The target was a DUF7793 domain-containing protein from a Flavobacteriales bacterium, and the binder was a helical miniprotein of 65 residues. All structures and outcomes described here came from model predictions, and none was measured in an experiment.

Target sequence: MQKEHPRMIETRSATLELVSEALVELRFKPDVKLDVERMAEVVHAKRELIAGRHMDVLAVFPVELDFELGVLNVDHHAEHGGCHGARRLALAARSAFNQRIFDIYFRYHPRPHPTGVFLTEEDARKWLAVGIPEPSAS

Starting binder: LSEEFFKFMSKLIRIYKEAVKLFSSKKDIRDYFFEKMEKLAKNYGEFSEKEKDMIKELIDFFFGN

Backbone model:
Amino acid sequence: MQKEHPRMIETRSATLELVSEALVELRFKPDVKLDVERMAEVVHAKRELIAGRHMDVLAVFPVELDFELGVLNVDHHAEHGGCHGARRLALAARSAFNQRIFDIYFRYHPRPHPTGVFLTEEDARKWLAVGIPEPSAS
Amino acid sequence: LSEEFFKFMSKLIRIYKEAVKLFSSKKDIRDYFFEKMEKLAKNYGEFSEKEKDMIKELIDFFFGN
Repeated sequence: MQKEHPRMIETRSATLELVSEALVELRFKPDVKLDVERMAEVVHAKRELIAGRHMDVLAVFPVELDFELGVLNVDHHAEHGGCHGARRLALAARSAFNQRIFDIYFRYHPRPHPTGVFLTEEDARKWLAVGIPEPSAS
Repeated sequence: LSEEFFKFMSKLIRIYKEAVKLFSSKKDIRDYFFEKMEKLAKNYGEFSEKEKDMIKELIDFFFGN
């Protein structure tokens, strides 16, 4: 049996996997406090993995997430600050509490690309696979 | 948004999670939260109107007002 995993990077806070030429997956680890420094590691790893391509991003969070709210701002600045932005960002919050916190954050801090916050990974994947048209290139 | 604002929001989230672990009644959770928040609120008046609106929305989420 052959595995088709072209690239994977592990950081202290998350595992990142380039699952296709169109999608990178970030899976945040349980029982790790996600702070600004650790999020910066994830963002750097994501940039390295993507290598300048315009890709969909799926971020999957643990049910119990211990994090500093400022980590969402680190990823926002990286997307604006001269790195290629995600084509679309889908967050699988995996708890109603996390979902609401992310919803509040992104209402006040909108991203330059389509961004979806979902309760489940399944719904996030549906959004990336089925329905959301690519932002118009023209 | 200022670093102080994100630190304040993060503390509010942490205090709420702590209150829910310590207490089972809505009243006790609310009393604990606002007692702790009062100690942190020195700079509240200096936050922008957007920052204050975000704080209010978070608190409304916590307590369902």

The site combined a largely nonpolar helical surface, including target F97, I101, I104, Y105 and Y108, with the stretch from L65 to N73. Target R100 and R107 supplied positive charge. The binder met this site with its first and third helices. Each round edited the incumbent, meaning the best design so far, and was judged against it.

Round 1 made I13M in helix 1, with E57Y and F61Q in helix 3, and gave a far poorer predicted binder. Binder I13 and F61 had both rested against target F97 and I101, while E57 had formed a salt bridge with target R107. The variant could not be placed reliably on the target. Losing a charge pair and putting a polar amide on a nonpolar patch were both plausible causes, but the edits could not be separated.

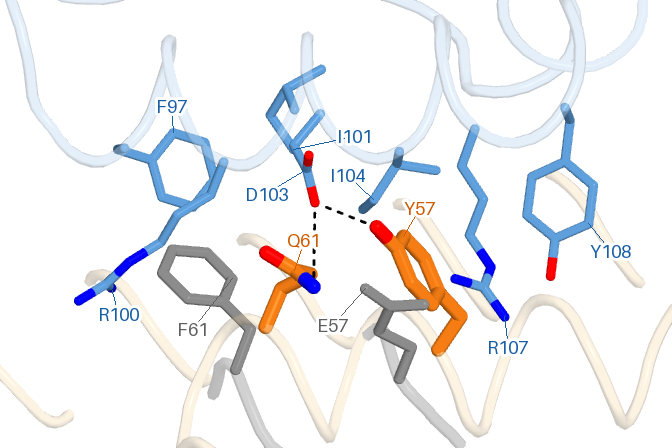
E57Y and F61Q near target F97, R100, I101, I104, R107 and Y108, with old side chains gray, new ones orange and target residues blue. These views use one predicted model apiece and draw its polar contacts as dashes; the description keeps to bonds found in a majority of the models.

Round 2 combined I13V with K50Q and F61T, the latter two in helix 3, and computed binding went down sharply. The shorter V13 kept target F97 but lost I101. T61 hydrogen-bonded to target R100 but gave up F97 and I101, while Q50 leaned more fully on target Y108 than the lysine had. The new contacts apparently could not make up for leaving the hydrophobic patch less well covered.

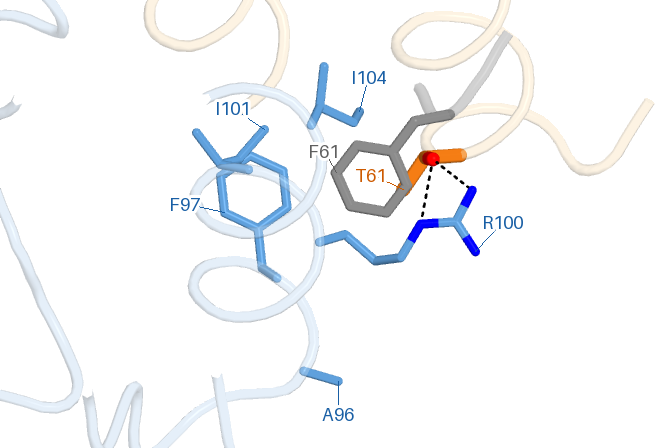
F61T beside target F97, R100, I101 and I104.

In round 3, the single edit E57D increased predicted affinity. Aspartate carries the charge of glutamate on a side chain one carbon shorter. It kept the salt bridge to target R107 and the hydrogen bond to Y108, and it now lay against Y108 instead of I104. The backbone of binder D53 also gained a hydrogen bond to Y108, although binder R14 lost its salt bridge to target D66. The shorter acid may have let helix 3 settle more snugly around the tyrosine. This design became the incumbent.

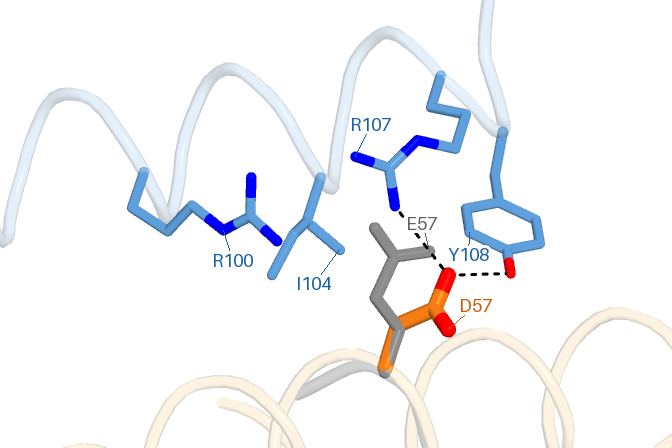
E57D with target R100, I104, R107 and Y108.

Round 4 introduced S10T in helix 1, with K50R and D53N in helix 3, and the modelled interface improved. T10 kept the serine's hydrogen bond to the backbone of target L69 and added contact with E68, probably through its extra methyl group. R50 and N53 retained the hydrogen bonds and close contact that their predecessors had with target Y108. The salt bridge from binder R14 to target D66 also returned. No single edit could be given the credit, and all three joined E57D in the new incumbent.

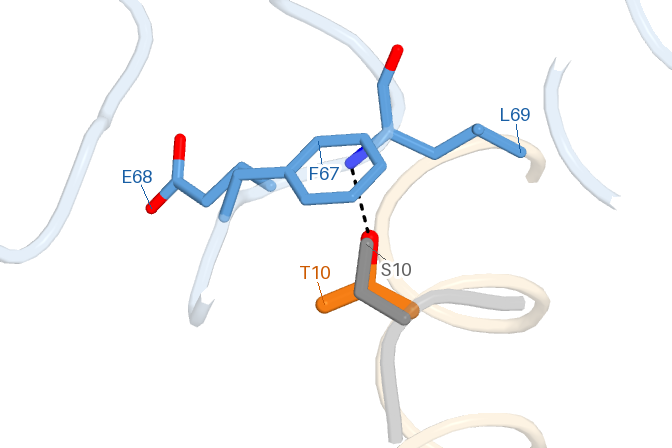
S10T next to target F67, E68 and L69.

Round 5 tried L1A at the N-terminus, with I13D and Y16R in helix 1. The result was expected to be a much weaker binder. A1 no longer reached target H109, D13 left F97 and I101 for L69, and R16 lost the tyrosine's contact with F97. The binder shifted, taking its F6 away from target L69, N73 and Y105. Burying a charge is costly, so charged residues at 13 and 16 probably suited the nonpolar surface badly.

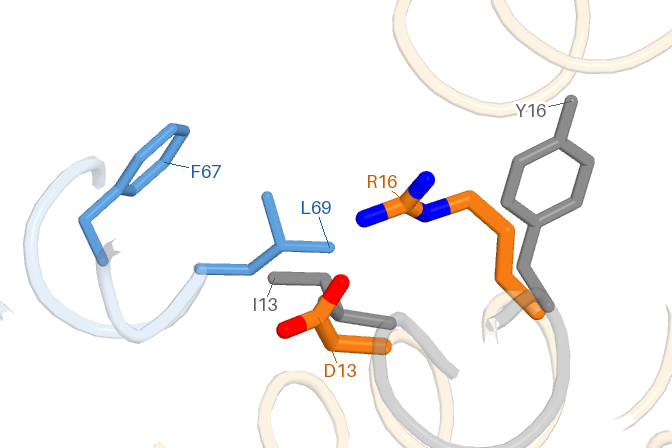
I13D and Y16R near target F67 and L69, with the old binder laid onto the new pose.

Round 6 tested F6L in helix 1, and predicted affinity stayed about the same. The phenylalanine had spanned target L69, G70, N73, Y105 and H109, whereas leucine reached only L69 and G70. Binder M54 also lost touch with H109. Nonpolar contact near L69 therefore seemed sufficient here, even without the ring's wider reach. The incumbent kept F6.

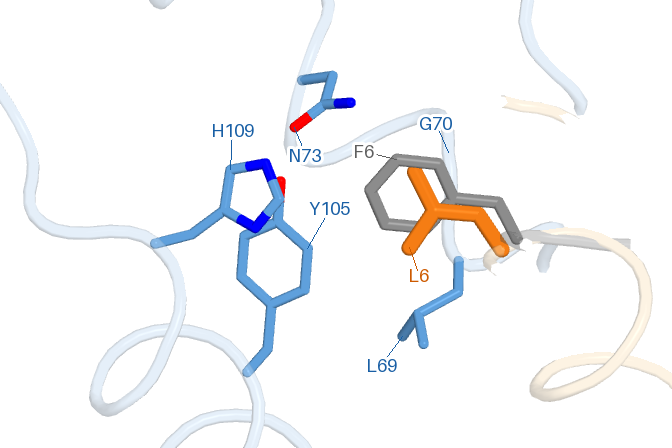
F6L among target L69, G70, N73, Y105 and H109.

With L40A, in round 7, computed binding was essentially unchanged. This position lay in helix 2, and neither leucine nor alanine made lasting contact with the target, so the interface had little to gain or lose directly. The edit was not kept.

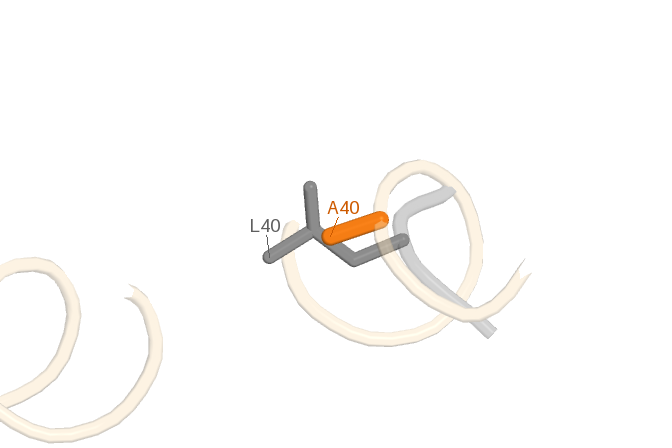
L40A, with no target residue close enough to be drawn.

Round 8 made M9P in helix 1, and the modelled interface deteriorated severely. The methionine had lain against target L69, and with proline no dependable binding arrangement emerged. Proline lacks the backbone NH needed for helical hydrogen bonding. It probably distorted a major contact helix as well as removing the methionine's nonpolar surface.

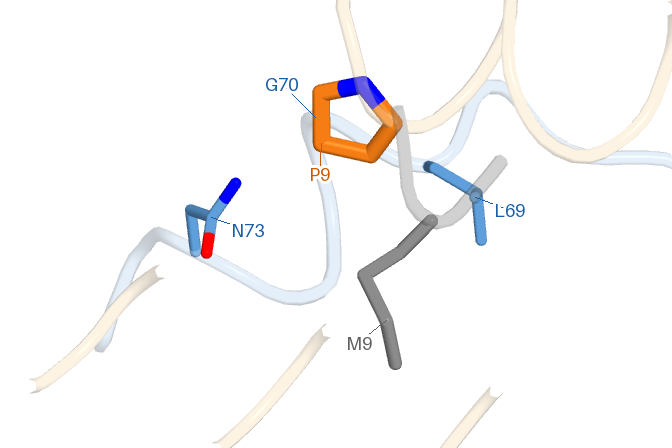
M9P near target L69, G70 and N73.

Round 9 combined F6L with E35D in helix 2 and R50K in helix 3, giving a comparable predicted binder. L6 again reached only target L69 and G70, and binder L1 picked up Y105. Position 35 stayed clear of the target. Like arginine, K50 lay along target Y108 and hydrogen-bonded to its backbone, suggesting that either long, basic side chain could serve. The incumbent remained.

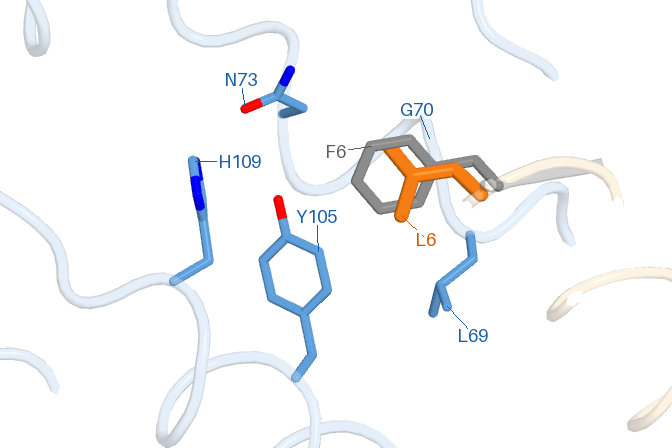
F6L facing target L69, G70, N73, Y105 and H109.

Round 10 joined F6L to D28E and E35D, both in helix 2, and predicted affinity hardly moved. The leucine made the same reduced contacts as before. The two acid swaps preserved charge at positions away from the target, which probably explained their lack of visible effect. None of these edits was carried forward.

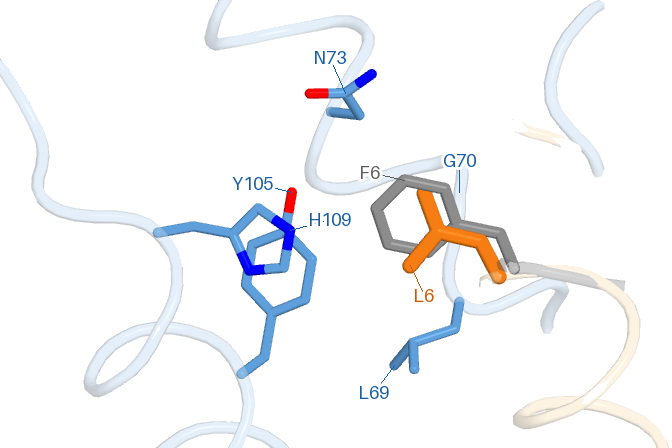
F6L shown with target L69, G70, N73, Y105 and H109.

In round 11, M54Y in helix 3 caused a large decrease in predicted affinity. The methionine had nestled among target I104, Y105, Y108 and H109, and the tyrosine variant had no trustworthy placement. A slender, flexible side chain can adapt to such a crowded space, whereas a broad, rigid ring probably could not fit.

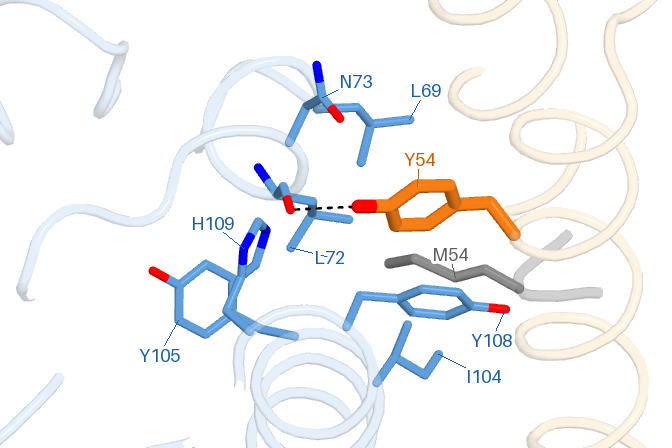
M54Y surrounded by target L69, I104, Y105, Y108 and H109.

Round 12 brought together F6L, M9P and, in helix 3, I55T. Computed binding went down steeply. L6 lost its hold on the target altogether, and P9 left target L69 and merely grazed N73. Position 55 stayed out of the interface, while binder D57 replaced M54 against target I104. Since F6L alone had been tolerated and M9P alone had not, the proline was the likeliest cause.

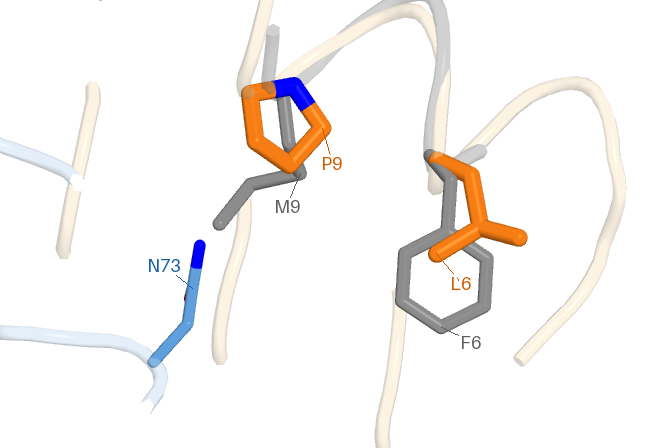
F6L and M9P near target N73, with the old binder laid onto the new pose.

Round 13 edited helix 3 with R50Y, M54L and F61V, producing a much poorer predicted binder. R50 and M54 had both engaged target Y108, and F61 had covered F97, R100, I101 and I104. The variant's position on the target was uncertain. Leucine branches where methionine does not, and valine is far shorter than phenylalanine, so hydrophobicity without the matching shape may have been insufficient. The contribution of R50Y could not be separated from theirs.

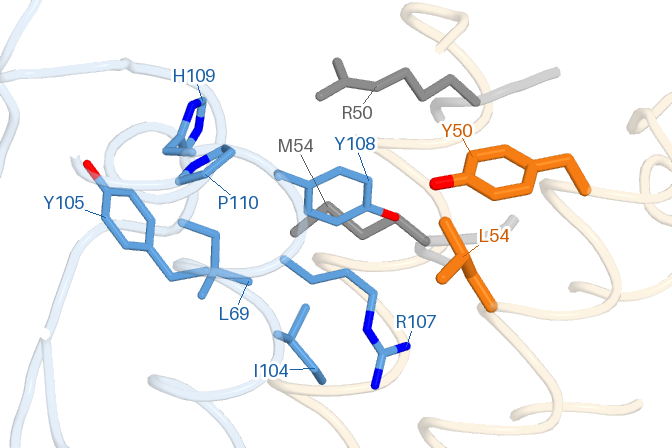
M54L and R50Y near target I104, Y105, R107, Y108 and H109.

Round 14 made M37K in helix 2, and the modelled interface neither improved nor deteriorated appreciably. Neither residue engaged the target, which probably explained why a new charge was tolerated. The incumbent kept its methionine.

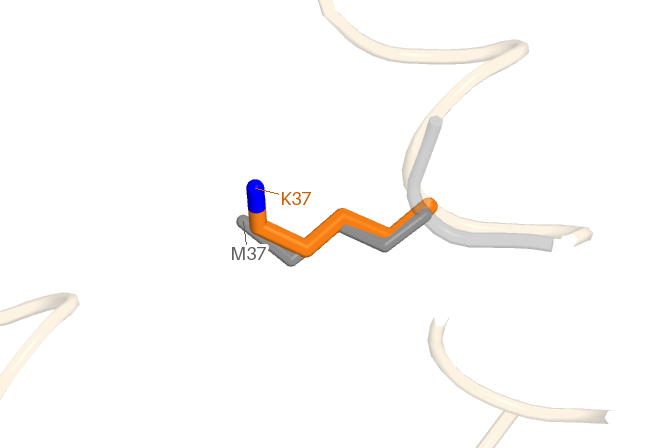
M37K, with no target residue within drawing range.

Round 15 applied F6Y, Y16F and M54L, and the variant was expected to be a far weaker binder. It could not be positioned with any assurance. The edits added a hydroxyl to the ring beside target L69 and Y105, removed one from the ring beside F97, and put a branched side chain next to Y108. M54L had also been present in round 13, which made it a suspect, but it had not been tested alone.

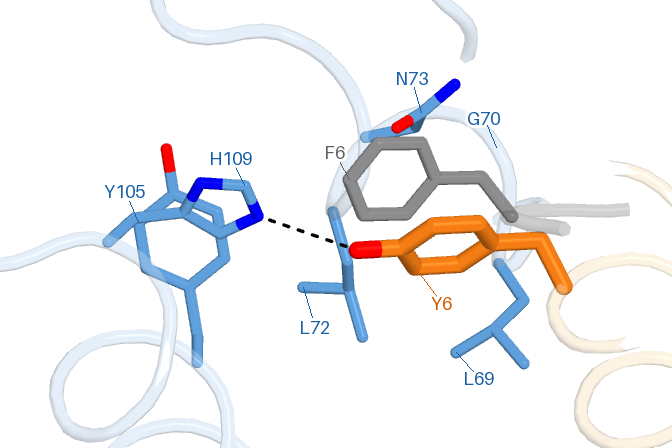
F6Y beside target L69, G70, N73, Y105 and H109.

In round 16, Y16V came with L58F and F61K in helix 3, and predicted affinity decreased greatly. Binder Y16 and F61 had both met target F97, while L58 had only brushed I101 and I104. No reliable complex was obtained. Both rings were gone from F97, and the lysine would have brought positive charge near target R100. The bulkier F58 might also have crowded the interface.

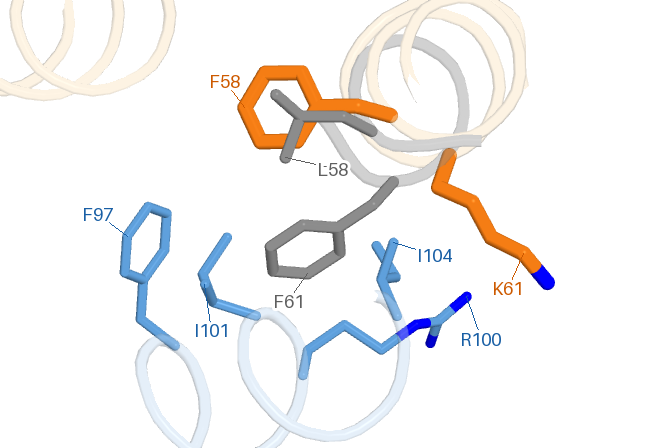
F61K and L58F near target F97, R100, I101 and I104, with the variant laid onto the earlier design's pose.

Round 17 tried E3S near the start of helix 1, and computed binding held roughly level. Neither side chain stayed in touch with the target, so the negative charge appeared dispensable. The incumbent was retained.

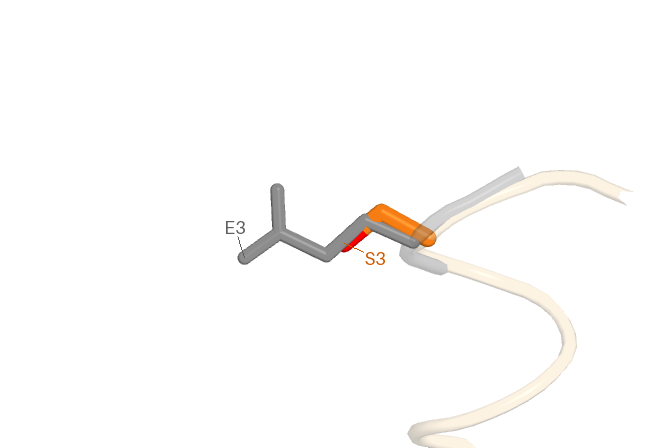
E3S, with no target residue near enough to show.

Round 18 made Y16V alone, and the modelled interface deteriorated greatly. Tyrosine had rested against target F97, which valine scarcely reached. Binder F61 also lost target I101 and binder F6 lost H109, although L58 moved against I104. The tyrosine's reach probably helped seat the whole binder, and valine's poor fit to helices may have added to the cost. This edit alone could have accounted for the outcome of round 16.

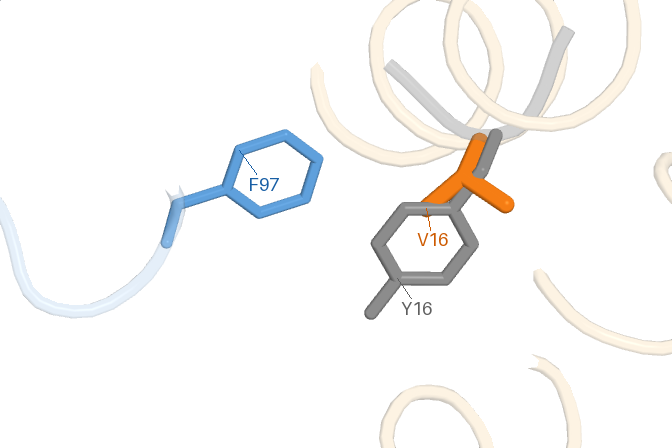
Y16V beside target F97.

The best design overall was the incumbent from round 4, carrying S10T, K50R, D53N and E57D. It was a far better predicted binder than the starting design, and its interface was modelled with confidence.

Final binder: LSEEFFKFMTKLIRIYKEAVKLFSSKKDIRDYFFEKMEKLAKNYGEFSEREKNMIKDLIDFFFGN

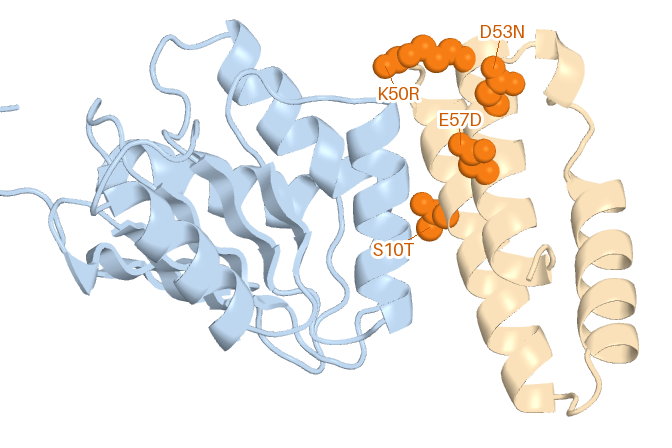
The whole final complex, with the target pale blue, the binder pale orange and the side chains that differ from the start as orange spheres.

The predictions favored a binder that covered target F97 and I101 with substantial hydrophobic side chains: I13, Y16 and F61, with F62 alongside. The evidence was clearest for the large ring at 16, since 13 and 61 were changed only in combinations. Near target L69, they favored an unbroken helix with phenylalanine or leucine at 6, methionine at 9 and a small hydroxyl side chain at 10. Around target Y108, they favored flexible methionine at 54, arginine or lysine at 50, and aspartate over glutamate at 57 to pair with R107. N53 and the salt bridge from binder R14 to target D66 accompanied the best design, though neither was tested alone.

The predictions disfavored proline at 9, tyrosine at 54 and valine at 16, as well as combinations that put small, polar or charged residues against the F97 patch. The edits tried at binder positions 3, 28, 35, 37 and 40, away from the target, made little difference to computed binding.